# Designing a minibinder against a blue copper domain protein

The target is a blue (type 1) copper domain-containing protein from Pseudomonadota.

Target sequence: MLMHKKRGSRVKVFGICLAFLLTPFVATKAYAGGYAQHQISIKGFEFVPKELQVSRGDTVVWVNHDIVPHSIVISSTEQAISPELESGETFIYVVGSSMAYECGLHPSMTGKLTIP

Starting binder: SRRRRRRRRRREAKARRYERRYAEAVEKYLAERASGKLSGAALEAKRARILSQMRKYREEVGDRPRIRELFALLQ

Structure prediction before any mutation:
């Protein structure tokens, strides 16, 4: 499991995982049932999309587009799985199971990852 | 009580942190507006984003003097 945090007012792609997303020509040719990657935008005090269908092993990337920080907390346990994400920062998570989550700083902000 | 004083200090520290982030965003917008380098549409989009987020924050935490000042700067 790889936790990834970036600080700053602008999103800057860093690390091999994000660079991999920008050079698809080789990965596309070799892709034969690999894991999907998803993005959830944090903006306007909402998670967009609010509900996302995923599979075990998929990668989900949250990107904070808001001016204030946000975080990802599992609703059932109230356990934070991300640090506080400043504006422009991202959090990368490998899906293990379905989960309902919320922002630890703004609990009315909720989202859901669903494995059908 | 000591517990109540600690909770109040944490809430106030969070509010000051947020207000600093909003102040930074407003300062950047004012600098960009003064530069003359951006179109009116681009400037209005930036202003609207800051206003929208500050309004949502005010709905959650109530009216605060620093936030009122920041709204005034965006007029």
């Amino acid at each position: 499991m790889l936790m990834h945090k970036k600080r700053g007012s602008r999103v800057k792609v860093f690390g091999i995982c994000l660079a991999f997303l920008l050079t698809p020509f080789v990965a596309t040719k070799a892709y034969a049932g690999g894991y999907a990657q998803h993005q959830i935008s944090i903006k306007g005090f909402e998670f967009v999309p609010k509900e996302l269908q995923v599979s075990r092993g998929d990668t989900v990337v949250w990107v904070n587009h808001d001016i204030v920080p946000h975080s990802i907390v599992i609703s059932s346990t109230e356990q934070a799985i991300s640090p506080e994400l400043e504006s422009g920062e991202t959090f990368i998570y490998v899906v293990g199971s379905s989960m309902a989550y919320e922002c630890g700083l703004h609990p009315s902000m909720t989202g859901k990852l669903t494995i059908p | 009580s000591r517990r109540r004083r600690r909770r109040r200090r944490r809430r106030e520290a969070k509010a000051r942190r947020y207000e600093r982030r909003y102040a930074e965003a407003v300062e950047k917008y004012l600098a960009e507006r003064a530069s003359g380098k951006l179109s009116g549409a681009a400037l209005e989009a930036k202003r609207a984003r800051i206003l929208s987020q500050m309004r949502k924050y005010r709905e959650e935490v109530g009216d605060r003097p620093r936030i009122r000042e920041l709204f005034a700067l965006l007029q």

All structures and binding effects here are model predictions, so experiments might show something different.

## Step 1: R4P

What does proline do in place of R4, early in the binder's first helix?

Result: R4P leaves predicted binding about the same, and the starting design stays. Neither residue makes steady contact with the target. Proline can disrupt a helix, but is probably tolerated this close to its start.

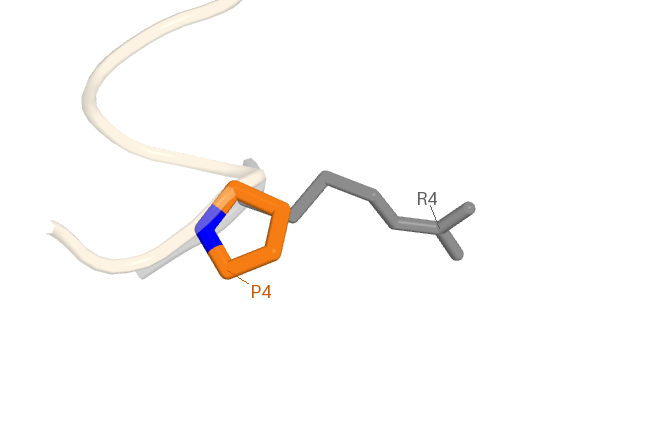
R4P with the old binder laid onto the new pose, in close-up colours of gray for the old side chain, orange for the new and blue for target residues, though none is near enough to draw here. Only one of the repeated predictions is pictured each time, with dashes for its possible hydrogen bonds; the discussion ignores those that don't recur across predictions.

## Step 2: Y18D

What happens when Y18, in the first helix, becomes aspartate?

Result: Y18D is a better predicted binder and becomes the best design so far. The tyrosine lay against target V68, P69 and H106 and hydrogen-bonded to H106. Aspartate keeps the V68 contact and the hydrogen bond with a much smaller side chain.

Elsewhere, binder R21 gains contact with target V68, and binder E60 forms a hydrogen bond to target S108. Binder K14 loses its hydrogen bond to the target's L105 backbone, and binder R17 its salt bridge to target E86. Removing the ring may let the helices settle differently.

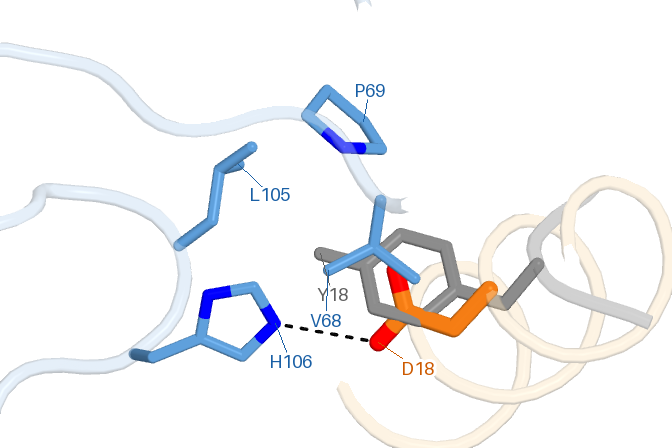
Y18D with target V68, P69, L105 and H106.

## Step 3: Q53Y

How does tyrosine fare at Q53, in the second helix?

Result: Q53Y is a far poorer predicted binder and is dropped. Glutamine hydrogen-bonds to the backbone of target H65 and I67 while resting against D66 and I67. Tyrosine touches D66 and I67 and also reaches K43 and G44, but makes neither hydrogen bond. The wider contact apparently cannot replace an amide matched to the loop's backbone.

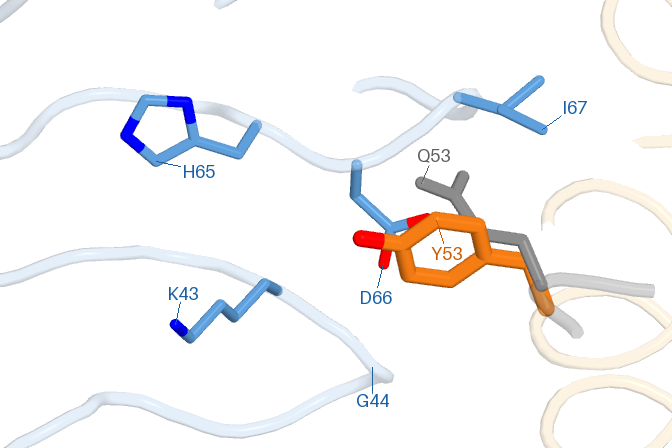
Q53Y with target K43, G44, H65, D66 and I67.

## Step 4: Y57F

What comes of removing the hydroxyl from Y57, in the second helix?

Result: Y57F is inferior by the score, so tyrosine stays. Both rings sit against target F45, and the contacts do not explain the drop.

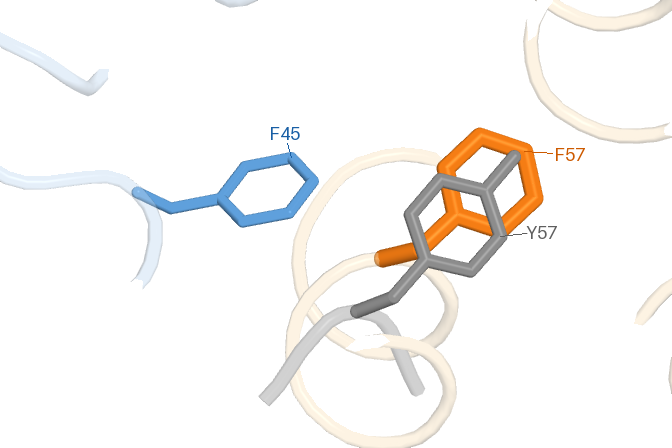
Y57F with target F45.

## Step 5: D18R

What if the charge at binder position 18 is reversed?

Result: D18R is a much poorer predicted binder and is discarded. Aspartate touches target V68 and hydrogen-bonds to H106, whereas the arginine variant cannot be placed on the target with confidence. A long, positive side chain may be a poor substitute for a compact hydrogen-bond acceptor here.

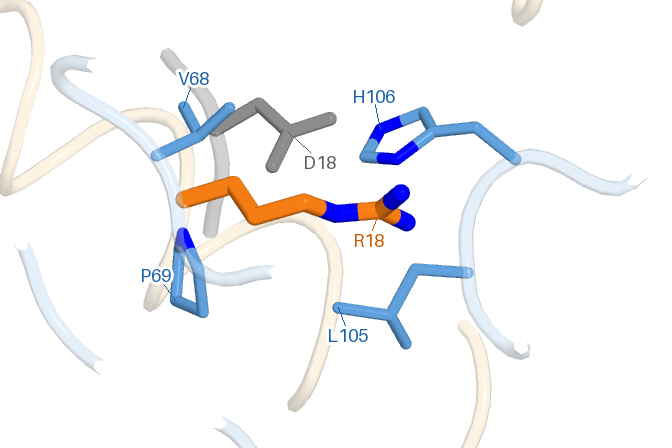
D18R with target V68, P69, L105 and H106.

## Step 6: Y22M

How does methionine compare with Y22, in the first helix?

Result: Y22M is about level by the score and is not kept. Tyrosine rests on target I67 and V68, which methionine only grazes. Binder R21 also loses contact with V68, while binder E60 gains contact with target H106. Close contact from this ring does not seem essential.

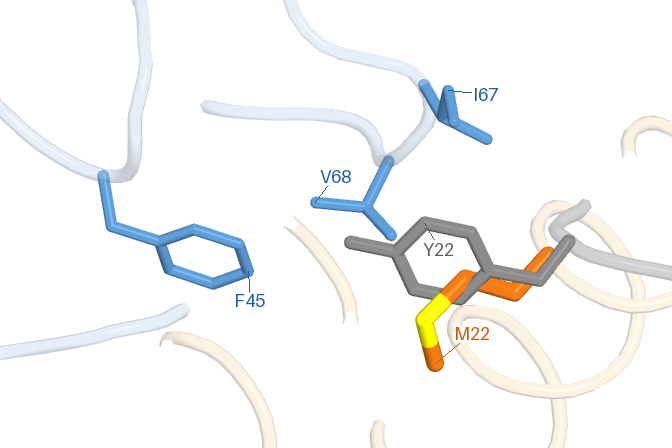
Y22M with target F45, I67 and V68.

## Step 7: Q53V

What does valine do at binder position 53?

Result: Q53V is far inferior by the score, and glutamine stays. The variant has no reliable modelled placement on the target. Valine's side chain cannot make glutamine's hydrogen bonds to the backbone of target H65 and I67. Together with the tyrosine result, this suggests that those bonds anchor the second helix.

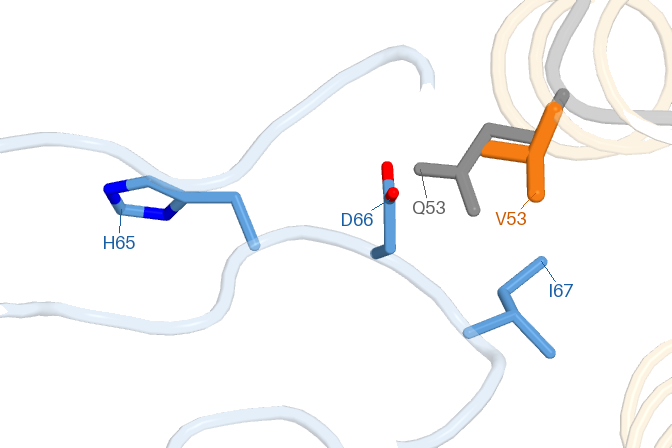
Q53V laid onto the earlier design's pose, with target H65, D66 and I67.

## Step 8: R21K

What happens when lysine replaces R21, in the first helix?

Result: R21K is a comparable predicted binder, so arginine remains. Both form a salt bridge with target E86. Arginine lies along target I67 and V68, and lysine along V68 and P69. Either seems able to cover nonpolar surface with its stem while bringing a positive tip to the glutamate.

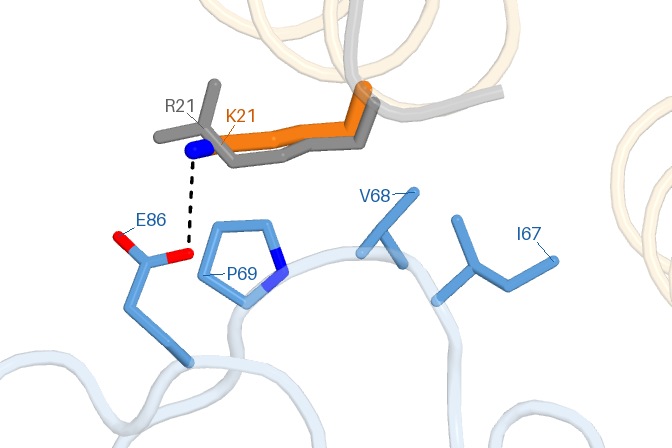
R21K with target I67, V68, P69 and E86.

## Step 9: R21Q

And what about glutamine at the same position?

Result: R21Q is a far poorer predicted binder and is set aside. The salt bridge to target E86 becomes a hydrogen bond from a neutral side chain, and the contacts with I67 and V68 disappear. Since lysine is tolerated, charge and reach probably matter, though this change does not separate the two.

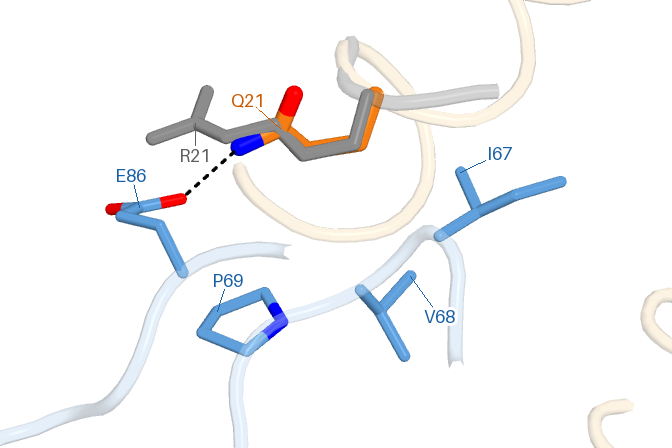
R21Q with target I67, V68, P69 and E86.

## Step 10: K14V

How does valine fare at K14, in the first helix?

Result: K14V is a far better predicted binder, and K14V/Y18D becomes the best design so far. Lysine touched target L105 and, in the Y18D design, hydrogen-bonded to the backbone of G104. Valine keeps only the L105 contact. A compact hydrocarbon side chain probably suits this leucine better than a flexible, charged one that is costly to shield from water.

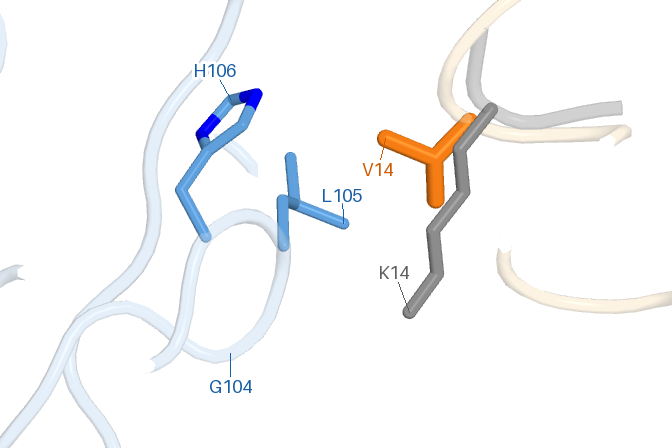
K14V with target G104, L105 and H106.

## Step 11: R17M

What does methionine do in place of R17, in the first helix?

Result: R17M scores about the same and is not adopted. Arginine touches target P69 and forms a salt bridge with E84. Methionine gives up the bridge, keeps P69 and adds L105, while binder R10 gains a hydrogen bond to the target's G104 backbone. These gains may offset the loss.

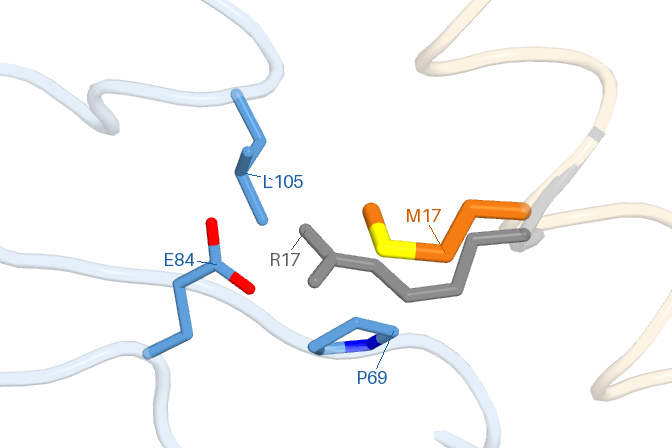
R17M with target P69, E84 and L105.

## Step 12: K37E

What follows from reversing the charge of K37, in the loop between the binder's helices?

Result: K37E leaves predicted binding essentially unchanged, and lysine stays. Neither side chain has a lasting contact with the target, which probably explains the indifference to charge.

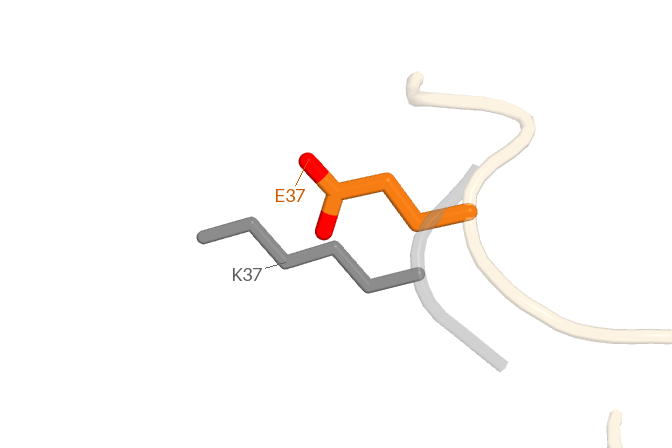
K37E, with no target residue close enough to draw.

## Step 13: A13R

What if A13, in the first helix, becomes arginine?

Result: A13R is roughly equal by the score and is not carried forward. Although it neighbours binder V14, this position makes no steady target contact as either alanine or arginine.

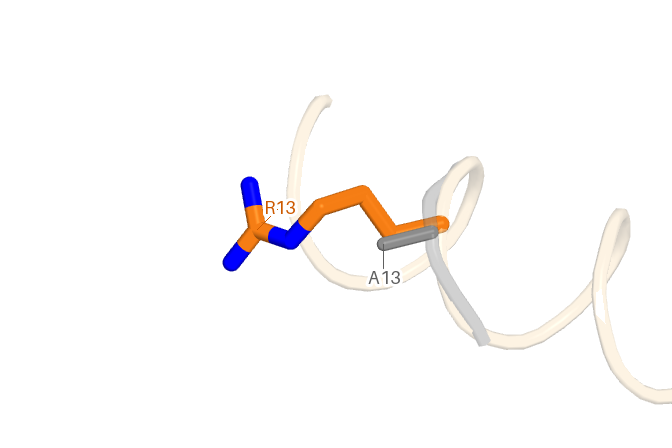
A13R, with no target residue near enough to show.

## Step 14: D18A

How does alanine fare at binder position 18?

Result: D18A is far inferior by the score, so aspartate stays. Alanine still touches target V68 but cannot hydrogen-bond to H106, and binder R21 loses its V68 contact. Small size alone is not enough, which suggests that the carboxylate itself contributes.

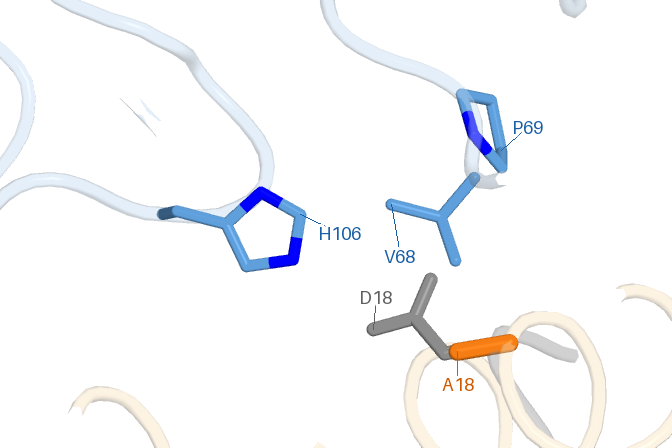
D18A with target V68, P69 and H106.

## Step 15: E32D

What comes of shortening E32, late in the first helix?

Result: E32D is a similar predicted binder and is not retained. The negative charge is preserved, and neither residue steadily engages the target.

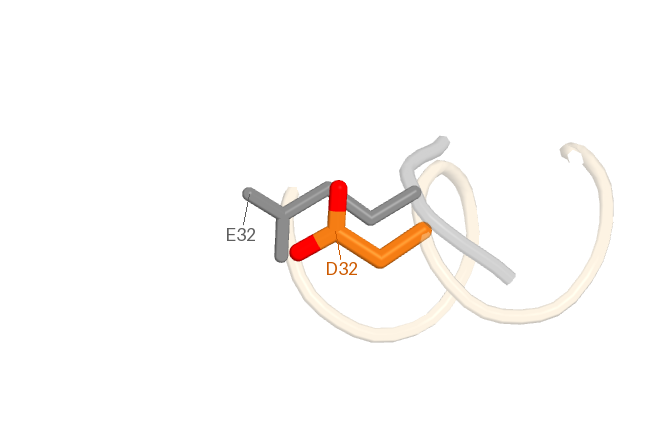
E32D, with no target residue within drawing range.

## Step 16: Y57F

How does Y57F fare now that the binder carries V14?

Result: This time Y57F is about even by the score, and tyrosine remains. Either ring meets target F45, though binder R17 loses contact with target P69 in the variant. The cost seen in step 4 may depend on the rest of the design, and phenylalanine improves on tyrosine in neither case.

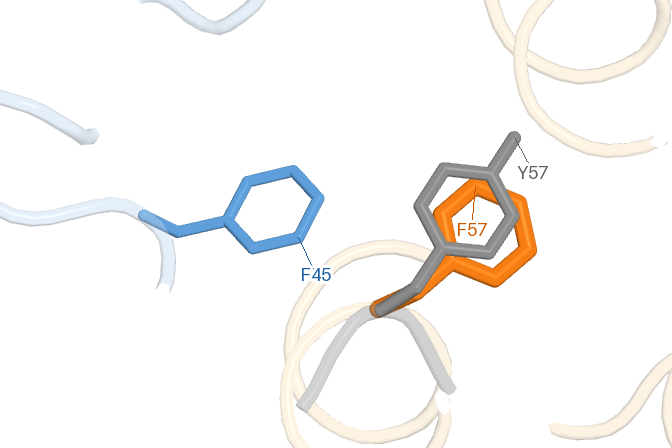
Y57F with target F45.

## Step 17: R17Y

What does tyrosine do at binder position 17?

Result: R17Y makes little difference to predicted binding and is not kept. Tyrosine preserves the contact with target P69 and trades the E84 salt bridge for contact and a hydrogen bond with E86. Binder R10 gains a hydrogen bond to the target's G104 backbone, while binder R21 loses contact with target V68. As with methionine, the E84 bridge appears replaceable.

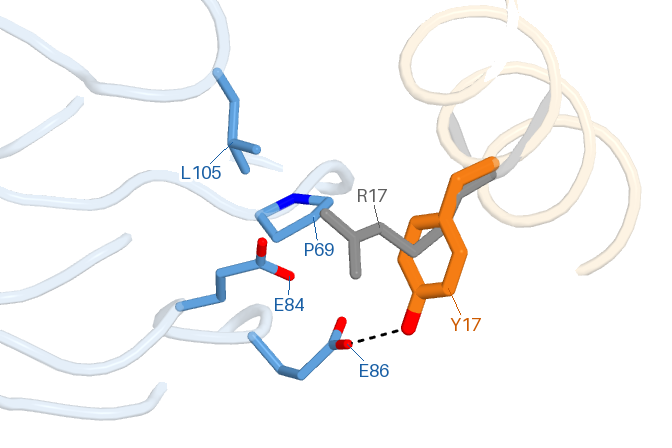
R17Y with target P69, E84, E86 and L105.

## Step 18: D18L

What happens with leucine at binder position 18?

Result: D18L is a much poorer predicted binder and is dropped. Leucine touches target V68, P69 and H106 but loses the hydrogen bond to H106. Binder R17 also loses contact with target P69, and binder R21 with target I67. Across the variants tried, this site seems to prefer a side chain that is both short and able to accept a hydrogen bond.

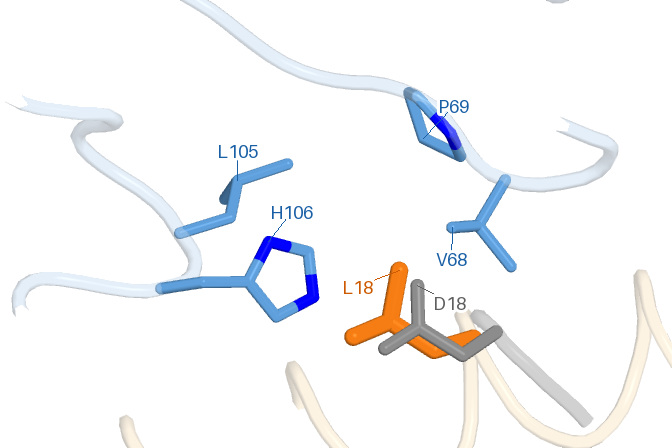
D18L with target V68, P69, L105 and H106.

## What does this target want from a binder?

The best design overall is K14V/Y18D, a far better predicted binder than the start, with a confidently modelled interface.

Final binder: SRRRRRRRRRREAVARRDERRYAEAVEKYLAERASGKLSGAALEAKRARILSQMRKYREEVGDRPRIRELFALLQ

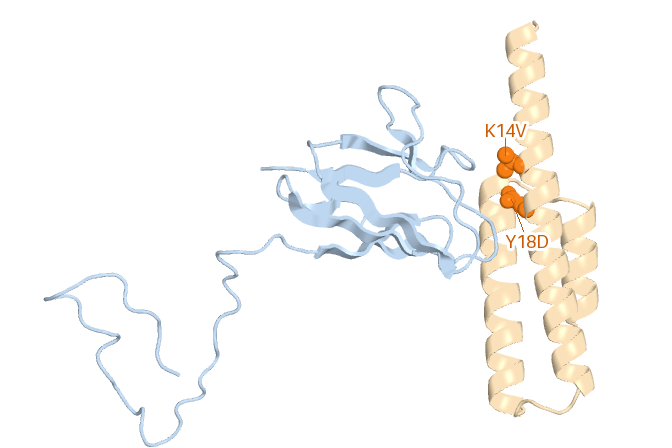
The final complex, with the target in pale blue, the binder in pale orange and the changed side chains, V14 and D18, as orange spheres.

On the binder's first helix, the predictions favor a compact nonpolar residue at 14 against target L105, aspartate at 18 to hydrogen-bond with target H106, and arginine or lysine at 21 to pair with target E86. Position 17 accepts arginine, methionine or tyrosine, all touching target P69. Position 22 takes tyrosine or methionine beside target I67 and V68.

On the second helix, they favor glutamine at 53, bonded to the backbone of target H65 and I67, and tyrosine at 57 against target F45. Binder A25, R49, I50, K56 and E60 also meet the target, but their preferences are untested.

The predictions argue against arginine, alanine or leucine at 18, glutamine at 21, and tyrosine or valine at 53. Touching more target residues does not make up for losing the hydrogen bonds at 18 or 53, and the changes tried away from the interface bring no predicted gain.